Q: Which part of the target does the binder cover?

A: The target is a fungal peptidylprolyl isomerase, an enzyme that helps peptide bonds before prolines switch shape. The binder, a small bundle of helices, covers a mostly greasy hollow, rich in aromatic side chains and rimmed by charged residues. Structures and binding effects here all come from a prediction model, not from laboratory measurement, so whether any design really binds is unknown.

Target sequence: MAVTKKIIKQGNGSDKPKQGDNVAMEYTGWFYDESKPEGKVGRRFDSSVPRGKLFEVAIGTGKVIKGWDEGIVSTDGGMSLGEKASLIITPGFPPIIPANQPLIFDVELKKINNKSA

Starting binder sequence: DEEESEEEELRRFFAKLIIPGKIKKKLRKLIEKAKNEEDYKKLKKYLKKLLKEKEGYELSEEEIEKRAEKYVKVIKKLKEKANQ

Predicted complex (target, then binder):
Amino acid sequence: MAVTKKIIKQGNGSDKPKQGDNVAMEYTGWFYDESKPEGKVGRRFDSSVPRGKLFEVAIGTGKVIKGWDEGIVSTDGGMSLGEKASLIITPGFPPIIPANQPLIFDVELKKINNKSA
Amino acid sequence: DEEESEEEELRRFFAKLIIPGKIKKKLRKLIEKAKNEEDYKKLKKYLKKLLKEKEGYELSEEEIEKRAEKYVKVIKKLKEKANQ
């Protein structure tokens, strides 16, 4: 399963998370269809934004779906602090979410360990 | 029409759940291995737990039970279609 990353906003370029770092991010997720505006189908299925608190996790450790671990740590050299990107991932959960149904997440990396954007 | 709406509701709920890898693995196992009524009772119990966690205190116990029953019914139907 491949993850596609499209940068929305550049980060600082220098501070990048390593496997095991605690990261804090904002995210919003939609079903993806390339024929839709920005590929986003209808209303989001989830978002951290209305909860008013960042999503925190030890990245690169299998605590989130693989496309997030890879998209944040590895894809195109990894995200940097302050970067916002769309991650297009086909995680699959047959038969509920078909194997060929992509999801798109807008993710903004707000903190790496105790360093903030 | 009504079935499509229930499938969309389930699909959106599951999309919300899949970010944590631990929940995804447990759900996959429960769904793939479910064959008899006891298996589906275990699945329903876990879905009720997830509904409580993700929907907070906004849903009554009665509403959680109703949704979990609906989701099991839809999952059974989707598994049957996938085997055809």

On the target, Y27, F31, F45, F55, W68 and F105 supply aromatic surface, F93, P95, I96 and I97 form a nonpolar loop, and R43, R44, D46, R51 and K63 bring charge. The binder's first helix and the loop after it lie across much of this surface, while helices 2 and 4 reach the F93 to I96 loop.

## L27M

Q: Binder residue L27, on helix 2, rests against the target's F93. What does the edit L27M do?

A: It leaves predicted binding about level, so L27 stays. M27 still meets F93. Elsewhere, the binder's I18 gains L103 and I31 loses F93. Leucine and methionine are both nonpolar and similar in size, which probably explains the small effect.

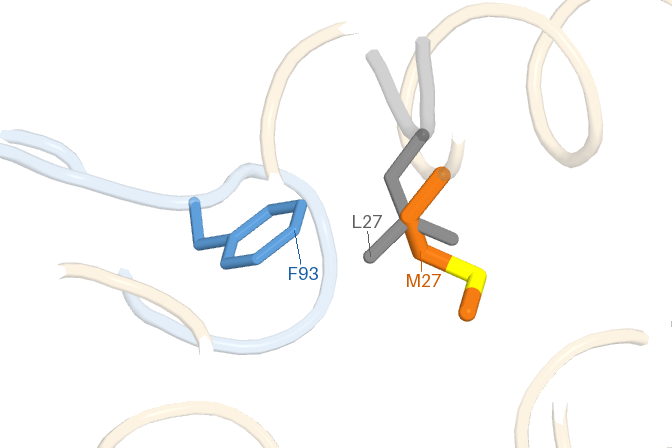
L27M beside the target's F93, with the old side chain gray, the new one orange and the target blue. The close-ups each come from a single predicted structure, whose polar contacts are dashed; a bond that most other predictions lack is treated as absent in the text.

## K16S

Q: On helix 1, the binder's K16 lies against the target's D46. What follows from shortening it with K16S?

A: This edit is predicted to improve binding, and S16 is carried forward. S16 touches both F45 and D46, while the binder's K54 now forms a salt bridge with D46, though it also sits near the like-charged R51. A likely reason is that a small side chain suits this spot while K54 supplies the charge pairing.

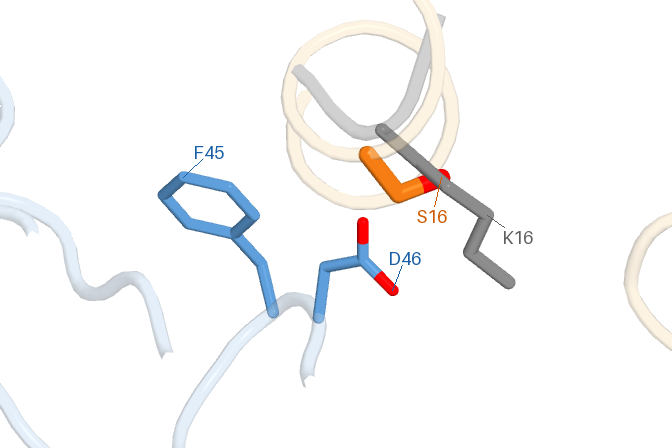
K16S near the target's F45 and D46.

## R12F + K54E

Q: In the best design so far, the side chain of the binder's R12 hydrogen-bonds to the backbone of the target's R43 and R44 and lies against R43 and F45. K54, on helix 3, holds its salt bridge with D46. What if R12F and K54E are made together?

A: The pair is predicted to impair binding, and neither edit is kept. F12 meets F31, R43, R44 and F45, but E54 has no steady target contact. Glutamate shares D46's negative charge, so the lost salt bridge may contribute; this variant alone cannot divide the blame.

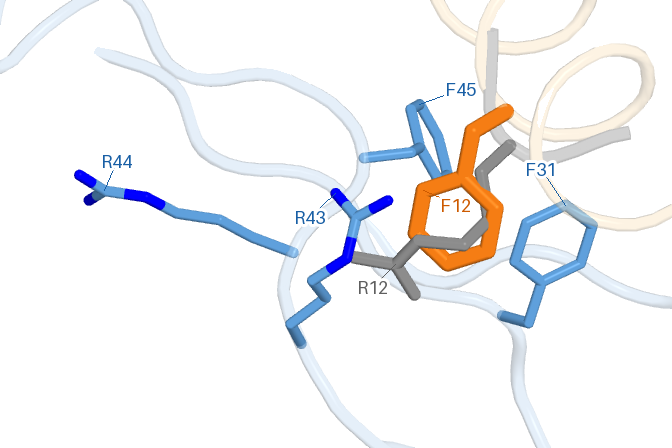
R12F near the target's F31, R43, R44 and F45.

## L10T + R12F

Q: The binder's L10 sits on the target's I96, and R12 makes the contacts just described. How does L10T + R12F compare with the best design so far?

A: Predicted binding is roughly unchanged, and L10 and R12 remain. T10 still reaches I96, and F12 again touches F31, R43, R44 and F45. The binder's R11 and F14 lose I97, and its I31 loses F93. Aromatic contact at position 12 perhaps offsets the missing hydrogen bonds, though the paired edits leave that open.

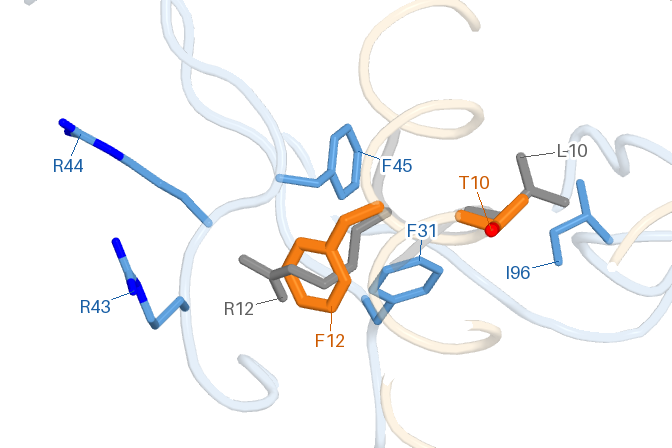
R12F and L10T near the target's F31, R43, R44, F45 and I96.

## F14W + I75L

Q: The binder's F14 touches the target's F93, I96 and I97, while I75, on helix 4, touches I96. Does F14W + I75L help?

A: No: together these edits are predicted to impair binding, and both are dropped. W14's side chain hydrogen-bonds to the backbone of F93 and P94 and also meets P95 and I96, but I97 is lost. L75 keeps I96. The binder's R28 and I31 both lose F93. Tryptophan's bulk may disturb the neighbors, but the two edits are not separated.

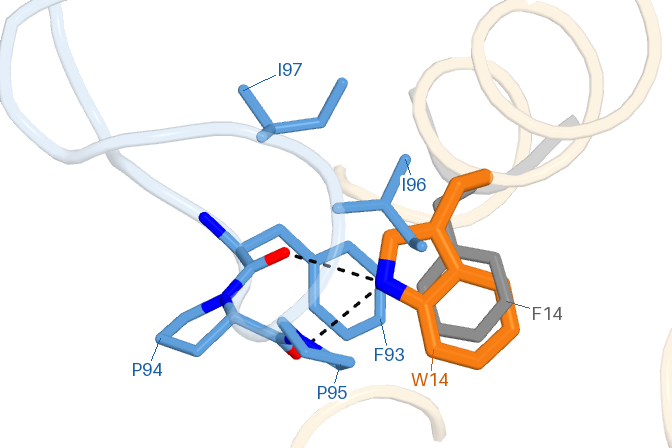
F14W near the target's F93, P94, P95, I96 and I97.

## G21R

Q: The binder's G21, at the start of helix 2, pairs backbone to backbone with the target's K63 and has no side chain to offer. What does G21R add?

A: It is predicted to improve binding, and R21 joins S16 in the best design so far. The backbone hydrogen bond to K63 survives, and the new side chain lies along K63, V64 and I65. The gain probably comes from this extra contact, since glycine left the area uncovered.

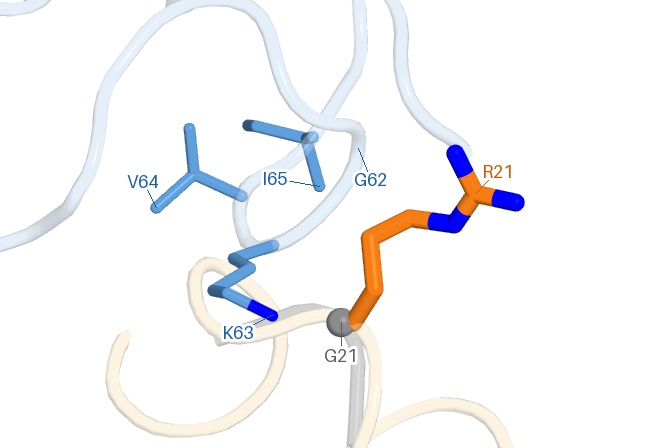
G21R near the target's G62, K63, V64 and I65.

## F14V + I31V

Q: F14 touches the target's F93, I96 and I97, and the binder's I31, on helix 2, touches F93. What happens when both are trimmed by F14V + I31V?

A: The pair is predicted to improve binding, and both valines are carried forward. V14 keeps F93 and I96 but gives up I97; V31 has only light contact with F93, P95 and I96. The binder's R11 gains I96. Smaller side chains may relieve crowding, but the contacts do not prove it, and neither edit can claim the credit alone.

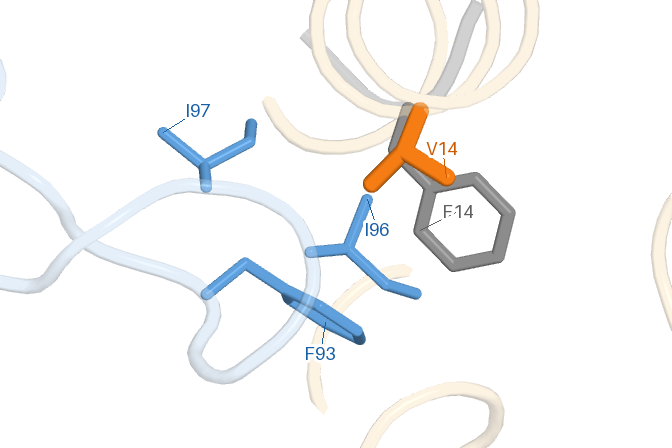
F14V near the target's F93, I96 and I97.

## I75F

Q: I75 on the binder rests against the target's I96. Would the larger aromatic ring of I75F serve better?

A: Predicted binding is impaired, so I75 is retained. F75 makes only a glancing contact with I96, the binder's R11 loses I97, and its L78 loses P95. The bigger ring probably fits this spot poorly.

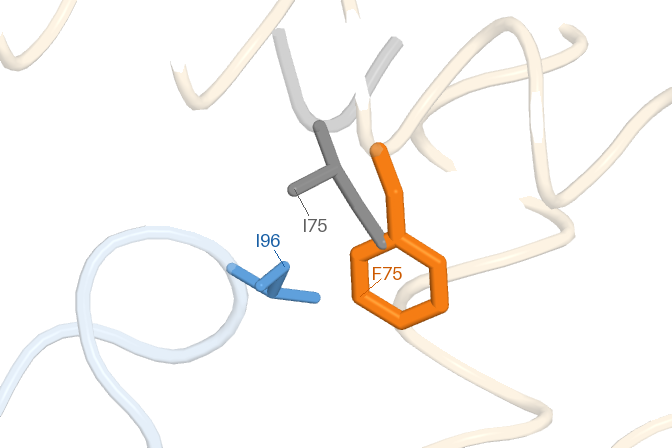
I75F near the target's I96.

## G56S

Q: The binder's G56, on helix 3, has no steady contact with the target. Does G56S matter?

A: Hardly: predicted binding stays about the same, and G56 is kept. S56 makes no steady contact either, so the edit probably has little to act on.

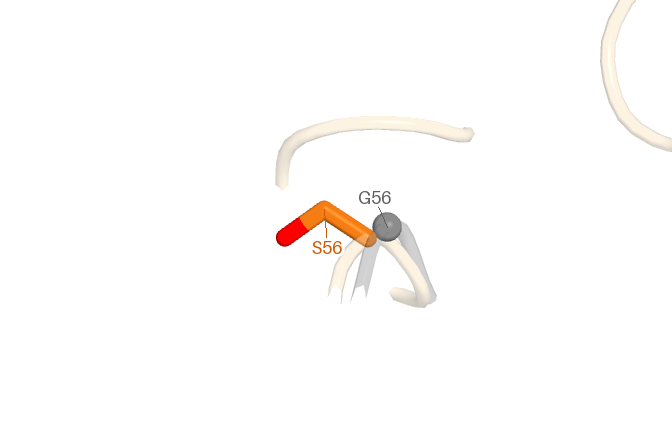
G56S, with no target residue close enough to be drawn.

## K24Q

Q: The side chain of the binder's K24 hydrogen-bonds to the backbone of the target's P91 and lies against F93. What does K24Q change?

A: The prediction puts it level with the best design so far, which keeps K24. Q24 retains F93 but loses the bond to P91. Meanwhile the side chain of the binder's R28 hydrogen-bonds to the backbone of G92, which may make up for the loss.

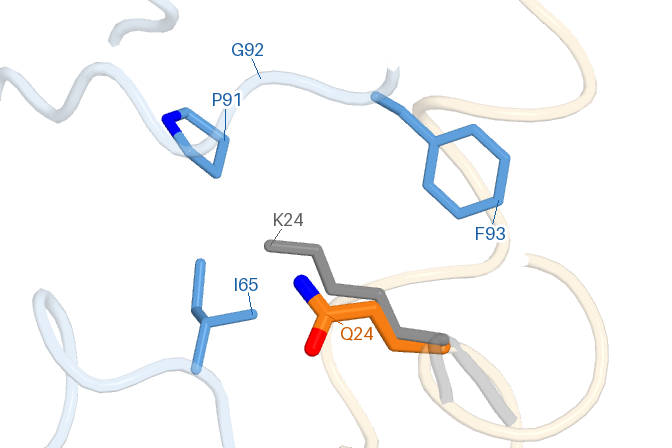
K24Q near the target's I65, P91, G92 and F93.

## R11M

Q: The binder's R11 lies against the target's F31, I96 and I97, all nonpolar. Is its charge needed, or will R11M do?

A: Predicted binding barely shifts, and R11 stays. M11 holds F31 and I97 but not I96, while the binder's R12 gains F31. R11 has no charged partner here, so a nonpolar side chain can plausibly stand in for it.

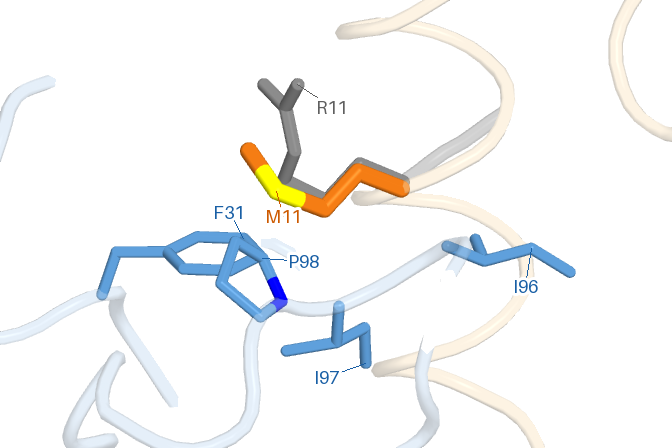
R11M near the target's F31, I96, I97 and P98.

## K76R

Q: On helix 4, the binder's K76 has no steady target contact. What does K76R do?

A: It makes no clear difference to predicted binding, so K76 remains. R76 is also out of steady contact, and the positive charge is unchanged, which fits the flat result.

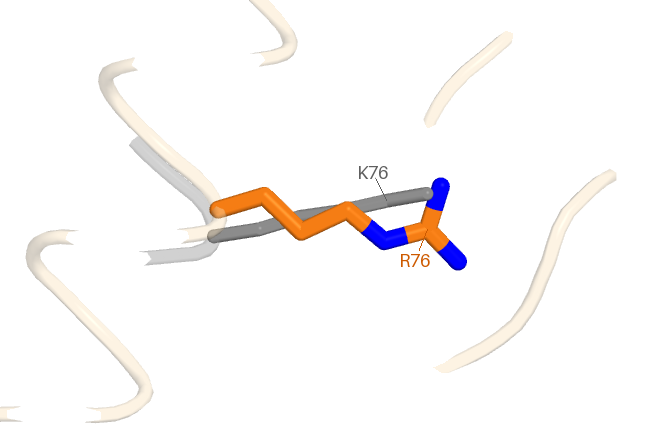
K76R, with no target residue close enough to be drawn.

## R11M + I18Q

Q: R11 touches the target's F31, I96 and I97, and the binder's I18, at the end of helix 1, touches F93. What if R11M is joined by I18Q?

A: This variant is predicted to impair binding, and both original residues stay. M11 meets F31, I97 and Q101; Q18 meets P91 and F93. Because R11M alone is level, suspicion falls on I18Q: a polar glutamine probably suits this nonpolar patch less well than isoleucine.

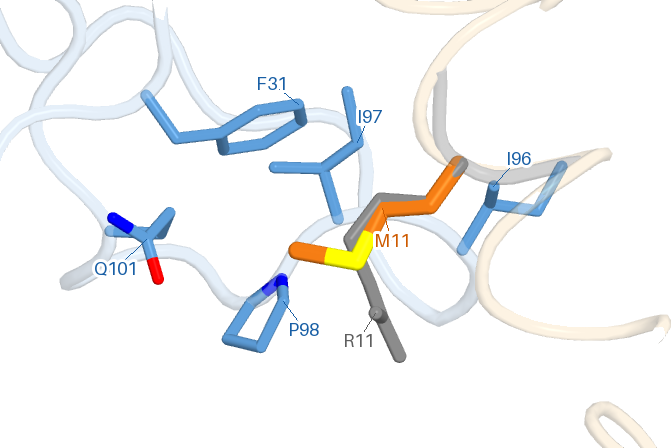
R11M near the target's F31, I96, I97, P98 and Q101.

## R12H

Q: R12's side chain bonds to the backbone of the target's R43 and R44, and it also touches R43 and F45. Can R12H replace it?

A: The prediction shows no real change, and R12 is kept. H12 touches F31 and F45 but loses the hydrogen bonds, and the binder's E4 loses its salt bridge with R43. Contact between aromatic rings may offset those losses.

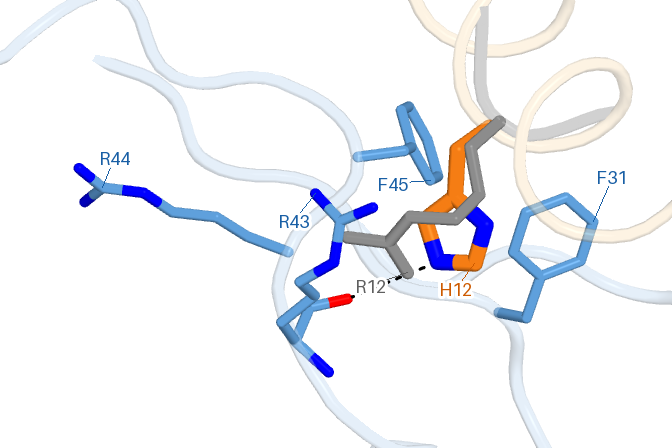
R12H near the target's F31, R43, R44 and F45.

## I18Q + P20N

Q: I18 touches the target's F93, while P20, in the binder's loop, lightly brushes K63 and V64. How does I18Q + P20N fare?

A: It is predicted to impair binding, and neither edit is adopted. Q18 reaches P91, F93, I97 and L103, more residues than before, while N20 only grazes K63. Glutamine's polarity among nonpolar neighbors is again a plausible reason, though P20N may share the blame.

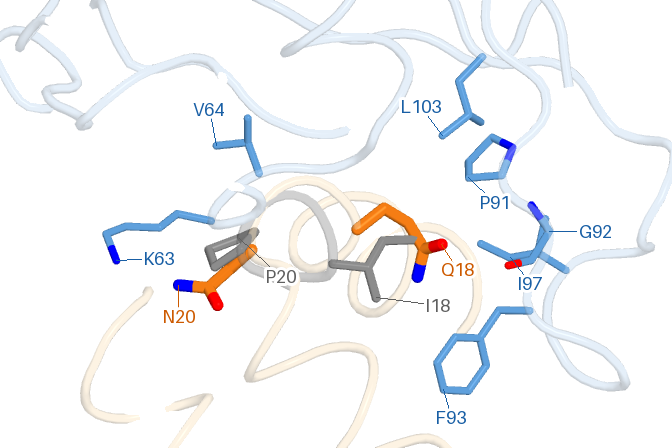
I18Q and P20N near the target's K63, V64, P91, G92, F93, I97 and L103.

## R11M + G56S

Q: R11 touches F31, I96 and I97 on the target, and G56 touches nothing steadily. Do R11M and G56S add up to anything together?

A: Predicted binding remains about equal, and the best design so far is unaltered. M11 keeps all three contacts and S56 still has none. Each edit is also level alone, so the result is consistent with two nearly neutral changes.

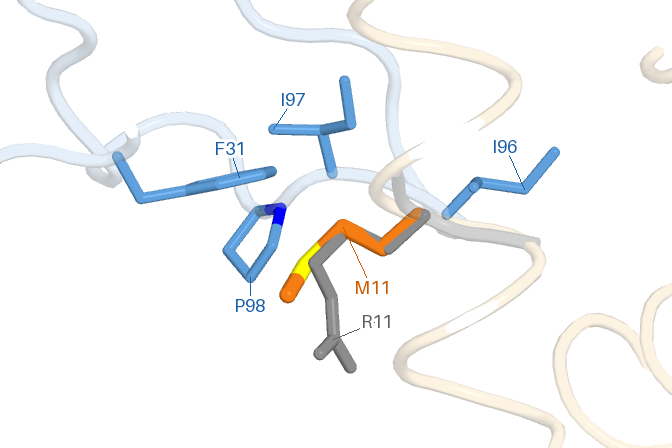
R11M near the target's F31, I96, I97 and P98.

## L10M

Q: L10 on the binder sits against the target's I96. Is L10M an even exchange?

A: Not in the model, which predicts that it impairs binding; L10 stays. M10 still touches I96, and the only recorded loss is the binder's R11 letting go of I97. The contacts do not clearly explain the result.

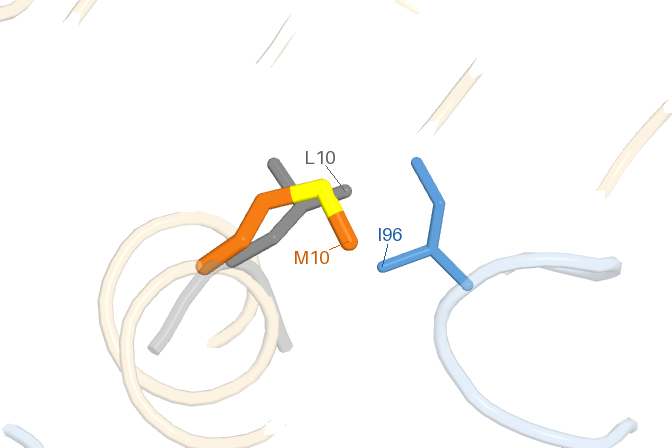
L10M near the target's I96.

## The final design

Q: Which design comes out best overall?

A: It is the one carrying F14V, K16S, G21R and I31V, predicted to bind far better than the start.

Final binder sequence: DEEESEEEELRRFVASLIIPRKIKKKLRKLVEKAKNEEDYKKLKKYLKKLLKEKEGYELSEEEIEKRAEKYVKVIKKLKEKANQ

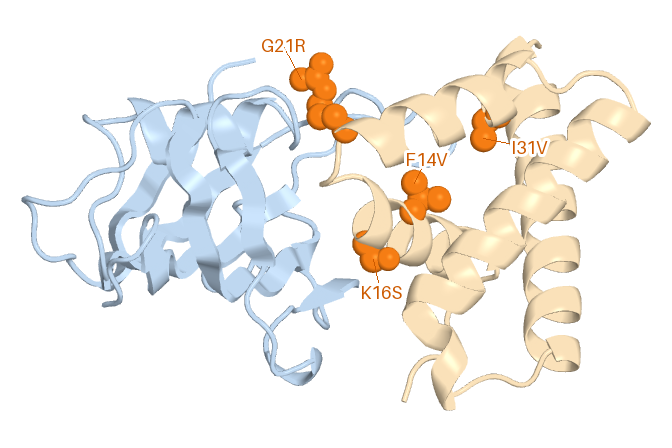
The whole final complex, with the target pale blue, the binder pale orange and the side chains that differ from the start shown as orange spheres.

## What this target wants

Q: What do the predictions favor in a binder for this surface?

A: They favor nonpolar side chains against the F93 to I97 loop, with sizes that fit. Leucine at 10 does better than methionine, and isoleucine at 75 better than phenylalanine. Valines at 14 and 31 do well as a pair, whereas tryptophan at 14 appears only in a weaker pair. Isoleucine at 18 looks worth keeping, since both variants with glutamine there fare worse. Position 27 accepts leucine or methionine.

Near the charged rim, small, polar serine at 16 is favored, with lysine at 54 facing D46; glutamate at 54 is best avoided, though it was tried only alongside R12F. Arginine at 21 adds side-chain contact around K63 and V64 while keeping the backbone bond.

Some positions are forgiving. Position 11 takes arginine or methionine, 24 takes lysine or glutamine, and 12 takes arginine or histidine, perhaps phenylalanine too. Edits at 56 and 76, away from the target, change little. The binder's A15, I19 and L78 also touch the target, but no edit tests them, so their importance remains open.